# Fitting a minibinder to ribosomal protein uS4

The target was uS4, a protein of the small ribosomal subunit of Oleidesulfovibrio alaskensis. Its site lay mostly on helices and loops, with hydrophobic side chains set among arginines and lysines.

Target sequence: MAKYNDSKCRICRREGGKLFLKGDRCYTDKCAFDRRPYAPGQHGRARKKNSDYAVQLREKQKVRRMYGLLEKQFHSYFVKADMSKGVTGSNLLSILERRLDNVIYRLGFANSRSQARQMVRHGIFTVNGRKATIPSIQVKVGDVIEVREKNRKMPVIAEAQEVIARRGCPSWLEADGPNFRGVVKALPQREDIQFPMSEQLIVELYSK

Starting binder, 93 residues in four helices: GIEEVEAEFKEVEMEFLETNGEGATLYEQNEEDYAKYESLDPDDPEYEEAKAEFEEFEKNRPTDEAWDEFYKKIDELDAKMEALLDEAEREAQ

The predicted pose of the binder on its target:
Amino acid sequence: MAKYNDSKCRICRREGGKLFLKGDRCYTDKCAFDRRPYAPGQHGRARKKNSDYAVQLREKQKVRRMYGLLEKQFHSYFVKADMSKGVTGSNLLSILERRLDNVIYRLGFANSRSQARQMVRHGIFTVNGRKATIPSIQVKVGDVIEVREKNRKMPVIAEAQEVIARRGCPSWLEADGPNFRGVVKALPQREDIQFPMSEQLIVELYSK
Amino acid sequence: GIEEVEAEFKEVEMEFLETNGEGATLYEQNEEDYAKYESLDPDDPEYEEAKAEFEEFEKNRPTDEAWDEFYKKIDELDAKMEALLDEAEREAQ
């Protein structure tokens, strides 16, 4: 008596047909495969639902982490995007991209959004000539962002400018690194965001 | 699993708000209003009221150390969640 035959045959009977296989003795029996334990909508649906949630959650976590936001604030941006006319996912990404800390990063004045956020809090930058210390300021078309004169010699800015010189700046912004300024030329469009992400998954996660 | 880590995120955020008092709460709830102040023209009729609110916010702004400690905890939870999500994805394949 092979252990294989005893235990697996009992498992198939207990589970009601475990595998749809061909070639083997008890596992190729059509009654076992036709009566698999995949009860309609039970294990298969439960695993699919958990997998769908995990995929959606991963996408939301990825985007939230990339912009460095708390969950409550990230969710509030989703609510605002969902209330606005247009495609909710594109609206959400536009709100995220228009944050001052993100713009500082995109212009090459910081090496990361986290660093940009800290620099904004320290009053390193101006928007339209006024000191700006709130990372969540939503930039508008025509806004002029500048490094305050006393902060232009910071090594972090020179390092970030070296990186942006190779990678470029999004087309909705105009970077003028030598003059320590940038201008918002347009509002960001979905095609301006080249990071691979499926914002629809975030919309589905929050829509339950 | 994933649900436990999601609960840990909420707990870390709540602890940050409790530890840093009304300043952290005001910062999270009113950041957009303070951003509005920094965008207002000084001649705007709302300017003086917005300025007064902003000055109160500045007295209560969380310290850099508070933010650094908070983000360290968030980074640890992010890594933990990423590992759980990787495991869940492998099991779904």

All structures and binding outcomes described here came from computation rather than measurement. Each trial mutated the working design, the best binder so far, and was compared with it.

## Trial 1

Glu38 to Phe, Pro42 to Glu and Glu82 to Asp had essentially no effect on predicted binding. In helix 2, Glu38 had touched target Ile137; the phenyl ring also covered Arg130, Lys131, Ala132 and Ile134. Binder Glu13 and Tyr34 lost contacts, perhaps offsetting that gain.

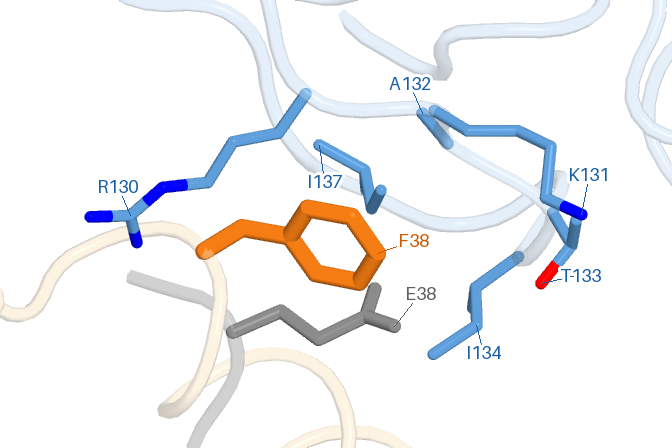
Glu38 (gray) to Phe (orange), with target Arg130 through Ile134 and Ile137 in blue. In every panel, a dashed line is a polar contact in that particular model; the text follows the consensus of the predictions, so the two can differ.

## Trial 2

With Tyr71 to Asp, Asp78 to Glu and Glu82 to Asp applied, binding was expected to fall. Positions 78 and 82 of helix 4 still paired with target arginines, but Asp71 lost the tyrosine's hydrogen bond to the backbone of target Gly68, and the binder shifted. Aspartate may have been too short there.

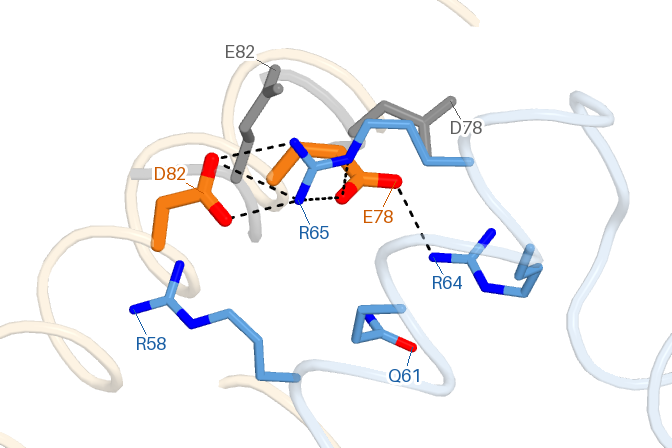
Asp78 to Glu and Glu82 to Asp, with target Arg58, Gln61, Arg64 and Arg65.

## Trial 3

Three helical mutations, Ala35 to Leu, Glu49 to Ala and Asp86 to Glu, probably weakened predicted binding. Positions 35 and 49 had no lasting contact before or after. Glu86 kept its charge but lost the salt bridge to target Arg58, suggesting that length mattered.

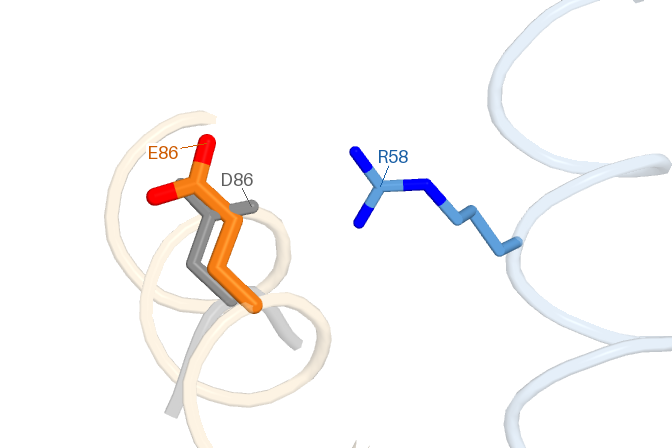
Asp86 to Glu, with target Arg58.

## Trial 4

Glu13 to Arg, Asp78 to Gln and Glu82 to Tyr weakened modelled binding. Salt bridges from helix 4 to target Arg64 and Arg65 disappeared, and the binder docked differently, against target Leu19, Phe20 and Arg25. Removing these acids plausibly spoiled the match to a basic surface.

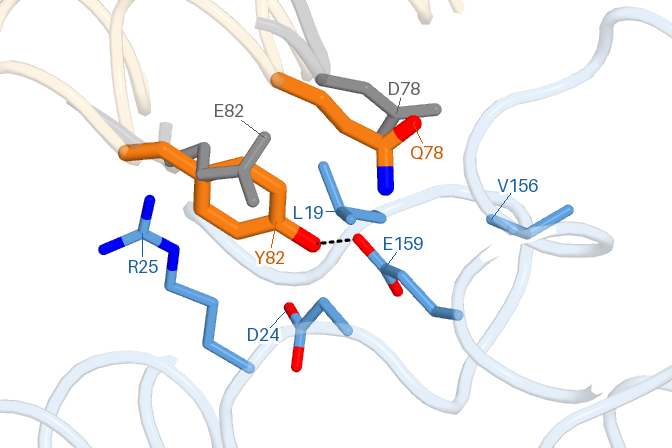
Glu82 to Tyr and Asp78 to Gln, the old binder overlaid on the new pose, with target Leu19, Arg25 and Glu159.

## Trial 5

When Leu17 to Asp, Glu31 to Ala and Phe54 to Tyr were applied, predicted binding rose slightly, giving a new working design. Phe54 in helix 3 had rested against target Ile134; tyrosine, with its added hydroxyl, hydrogen-bonded to Thr133. Ala31 traded hydrogen bonds to target Gln73 and Ser136 for simple contact with Ser136, while Asp17 had no stable partner. No single mutation could be credited.

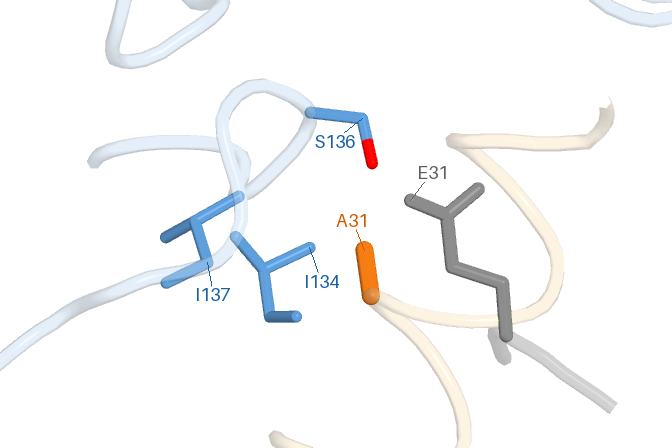
Glu31 to Ala, overlaid in the new pose, with target Ile134, Ser136 and Ile137.

## Trial 6

In helices 2 and 4, Glu38 to Phe, Glu82 to Asp and Arg90 to Glu left computed binding about as it was. Glu38 had only grazed target Arg130, whereas the ring spread over Val127, Ala132, Ile137 and their neighbours. Asp82 kept the bridge to target Arg65, and position 90 stayed free. Again, broader contact brought no clear benefit.

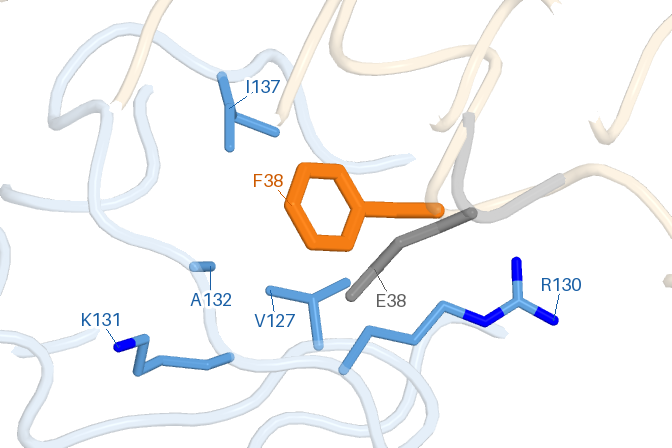
Glu38 to Phe, overlaid in the new pose, with target Val127, Arg130, Ala132 and Ile137.

## Trial 7

Tyr27 to Phe, Arg61 to Tyr, Asp64 to Glu and Glu89 to Ala had little predicted effect. These positions gave up hydrogen bonds to target Ser136, Thr133 and Gln118 and salt bridges to Arg121 and Arg58. The binder shifted, and new pairings, including its Asp17 with target Lys72, may have compensated.

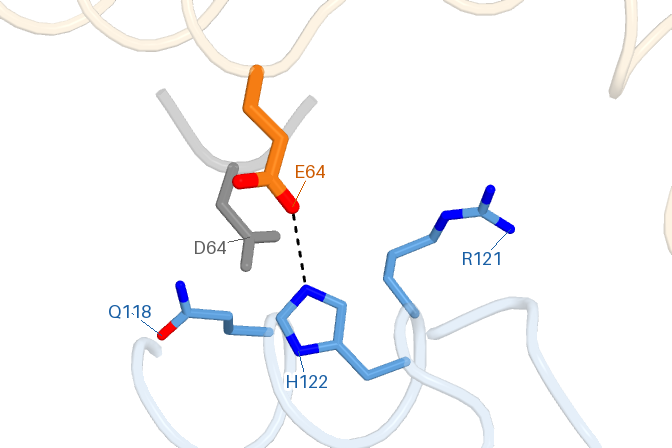
Asp64 to Glu, with target Gln118, Arg121 and His122.

## Trial 8

With Glu13 to Leu, Tyr27 to Trp, Glu32 to Gln and Glu91 to Gln, binding was expected to drop. Tyr27 had engaged target Gln73, Arg117 and Ser136, but the bulkier tryptophan found no stable partner. Neutral Gln32 lost the salt bridge to target Lys80, while positions 13 and 91 loosened from target Leu70 and Arg47.

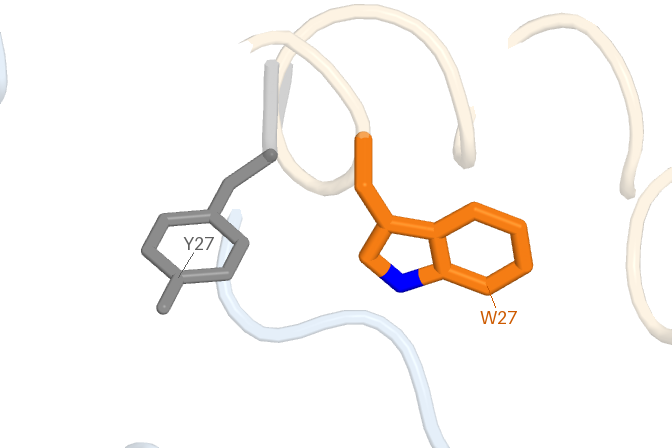
Tyr27 to Trp, overlaid in the new pose, with no target residue near enough to draw.

## Trial 9

Spread over three helices, Phe9 to Glu, Gln29 to Val, Glu38 to Phe and Glu82 to Asp slightly strengthened predicted binding and were carried forward. Unlike the glutamine, Val29 lay against target Gln73 and Tyr77. Glu9 sat near the like-charged target Glu71, Phe38 covered the patch around target Ala132, and Asp82 bridged target Arg58 and Arg65. Since the last two mutations had appeared in neutral trials, valine's nonpolar contact was a plausible contributor.

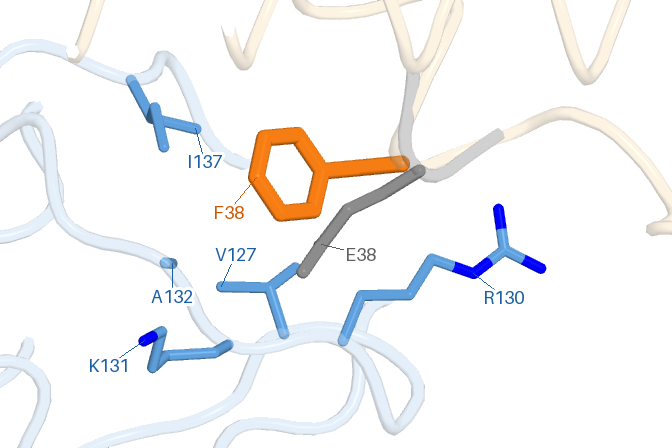
Glu38 to Phe, overlaid in the new pose, with target Val127, Arg130, Ala132 and Ile137.

## Trial 10

Asn30 to Leu, Phe38 to Ile and Ala92 to Tyr weakened computed binding. Ile38 kept target Val127 and Ala132 but lost Ile137, suggesting that a branched chain covered this patch less well than a ring. Leu30 stayed free, and new contacts from Tyr92 to target Lys48, Asn50 and Ser51 did not rescue the variant.

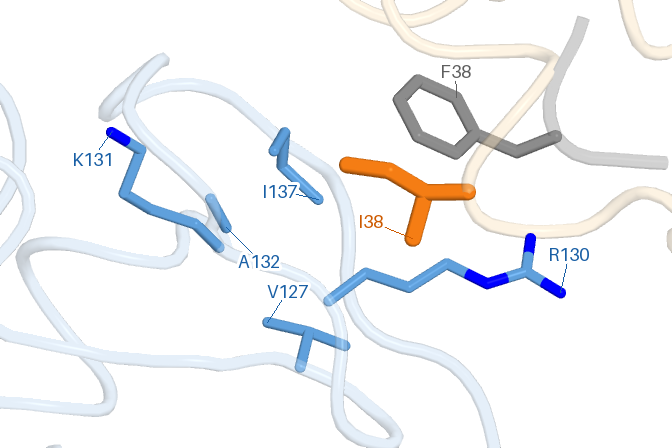
Phe38 to Ile, with target Val127, Arg130, Ala132 and Ile137.

## Trial 11

When Pro42 to Glu, Phe70 to Ile and Ala83 to Lys were applied, predicted binding went up, and all three entered the working design. Their own contacts did not explain it: Ile70 met target Leu70 as phenylalanine had, Glu42 only brushed target Arg130, and Lys83 had no partner. The effect may have been indirect, since binder Glu9 gained a bridge to target Arg64 and binder Glu13 settled against target Leu70 and Glu71.

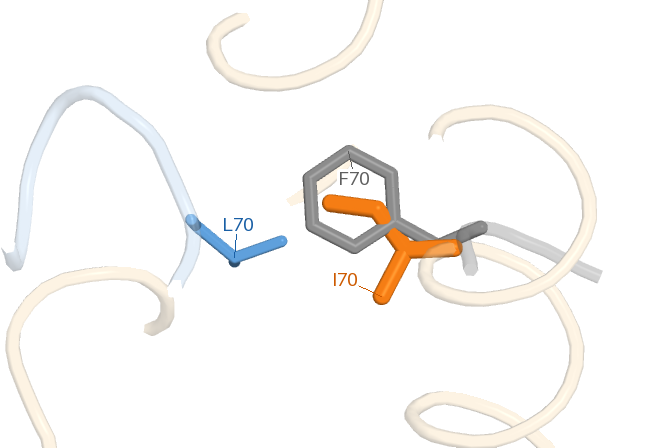
Phe70 to Ile, with target Leu70.

## Trial 12

In helix 2 and the C-terminus, Glu32 to Asp, Ala92 to Leu and Gln93 to Asn left modelled binding roughly unchanged. The shorter Asp32 lost target Lys80. The binder's tail exchanged backbone hydrogen bonds to target His43 for contacts with Ser51, Phe20 and Lys30, possibly balancing the loss.

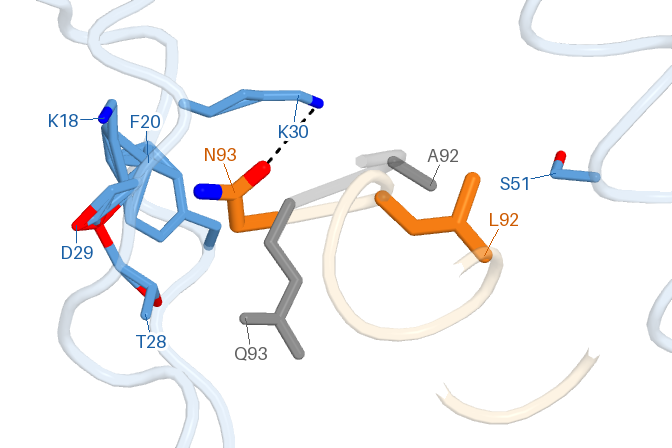
Gln93 to Asn and Ala92 to Leu, overlaid in the new pose, with target Phe20, Lys30 and Ser51.

## Trial 13

Asp17 to Glu, Thr25 to Leu, Asp86 to Glu and Ala92 to Leu made little difference to predicted binding. Positions 17 and 25 both held on to target Lys72, and Leu92 met target Arg47 and Ser51. Glu86 lost the bridges to target Arg14 and Arg58, echoing trial 3, though here without an evident net cost.

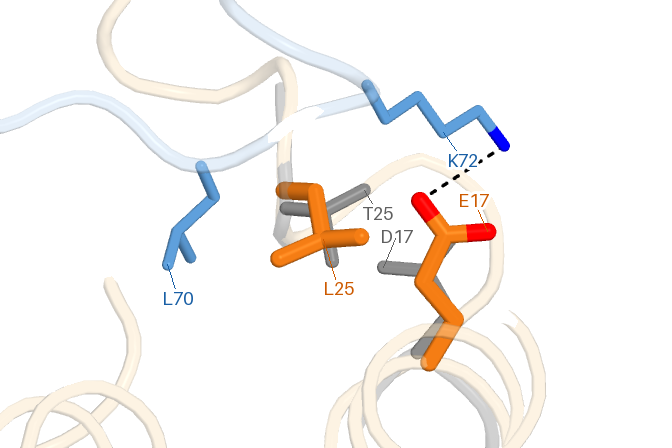
Thr25 to Leu and Asp17 to Glu, with target Leu70 and Lys72.

## Trial 14

With Val29 to Ala, Phe38 to Tyr and Ala92 to Leu applied, binding was expected to decline. Tyr38 gained a hydrogen bond to the backbone of target Lys131 but lost Val127 and Asn128. Ala29 still touched target Gln73 and Tyr77, with less nonpolar surface to offer. Leu92 had appeared in neutral trials, making the other two likelier causes.

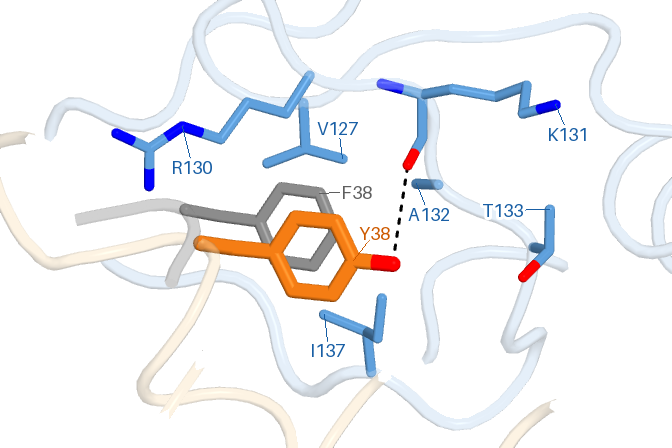
Phe38 to Tyr, with target Val127, Lys131, Ala132 and Ile137.

## Trial 15

Four hydrophobic replacements, Leu40 to Trp, Tyr47 to Trp, Asp64 to Leu and Asp78 to Val, greatly weakened predicted binding. The binder could not be placed reliably, so its new contacts were unknown. Previously, Leu40 and Tyr47 had met target Arg130, Asp64 had bonded to target His122, and Asp78 had held target Gln61, Arg64 and Arg65. Losing the aspartates' polar bonds, or crowding by tryptophan, could have been responsible.

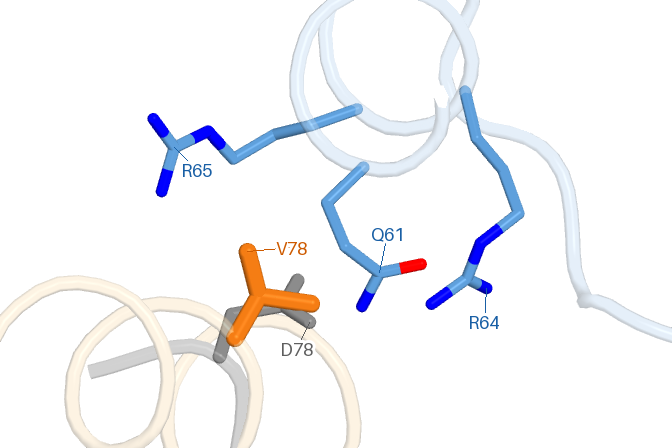
Asp78 to Val, with target Gln61, Arg64 and Arg65.

## Trial 16

Thr25 to Gly, Phe38 to Tyr and Tyr71 to Asp lowered computed binding. Lacking a side chain, Gly25 lost the packing against target Leu70 and Lys72. Asp71 lost target Leu70 and Arg117, falling out of contact as in trial 2. Tyr38 retained phenylalanine's contacts this time, so the two truncations seemed the likelier causes.

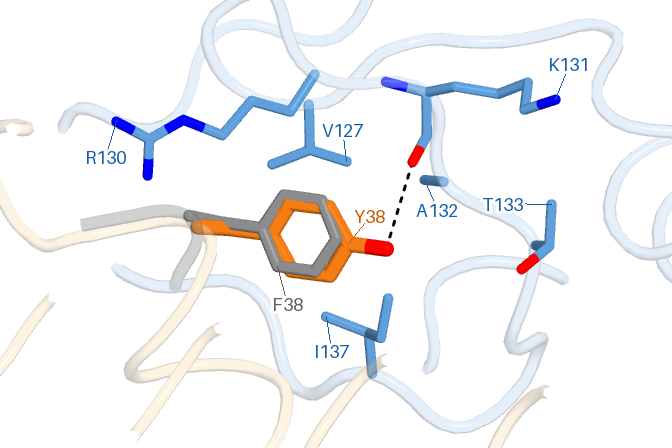
Phe38 to Tyr, with target Val127, Arg130, Lys131 and Ile137.

## Trial 17

When Ile2 to Leu, Glu58 to Asp, Thr63 to Ser and Glu76 to Ala were applied, predicted binding stayed about level. The shorter Asp58 kept the hydrogen bond to target Thr133, Leu2 rested on target Leu57, and positions 63 and 76 remained outside the interface.

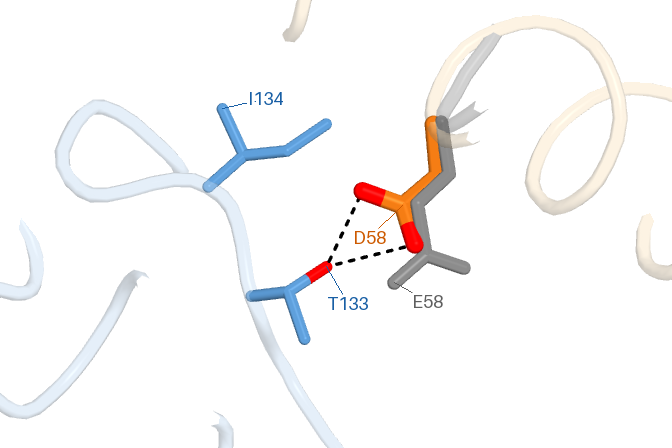
Glu58 to Asp, overlaid in the new pose, with target Thr133 and Ile134.

## What the target wanted from a binder

The working design from trial 11 was the best overall, with a confidently modelled interface and far better predicted binding than the start. It carried Glu9, Asp17, Val29, Ala31, Phe38, Glu42, Tyr54, Ile70, Asp82 and Lys83.

Final sequence: GIEEVEAEEKEVEMEFDETNGEGATLYEVNAEDYAKYFSLDEDDPEYEEAKAEYEEFEKNRPTDEAWDEIYKKIDELDAKMDKLLDEAEREAQ

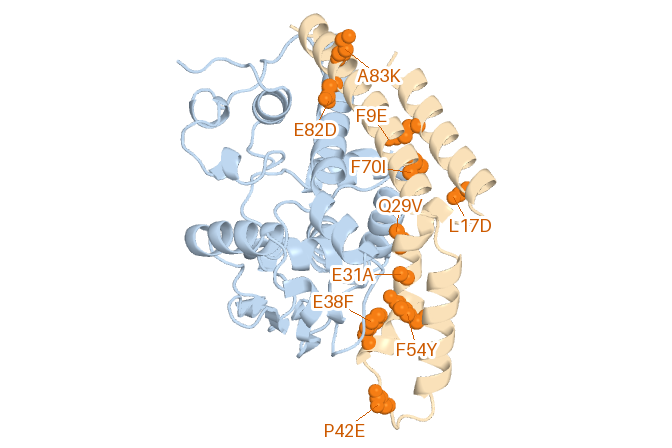
The final complex, with the target pale blue, the binder pale orange and side chains that differ from the start as orange spheres.

The predictions favored acids at binder positions 78, 82 and 86, facing target Arg14, Arg58, Arg64 and Arg65, with aspartate holding its bridges better than glutamate at 86. Further acids at 9, 17 and 32 paired with target Arg64, Lys72 and Lys80.

Among these charges, the favored design placed nonpolar side chains: Val29 against target Tyr77, Phe38 across target Val127, Ala132 and Ile137, and Ile70 on target Leu70. Binder tyrosines at 54 and 71 combined packing with hydrogen bonds to target Thr133 and Arg117.

Variants that neutralized binder Asp78, shortened Tyr71 to Asp, or replaced Phe38 with Ile or Tyr all fared worse in prediction. Because mutations always came in groups, these were changes to avoid by inference rather than isolated effects.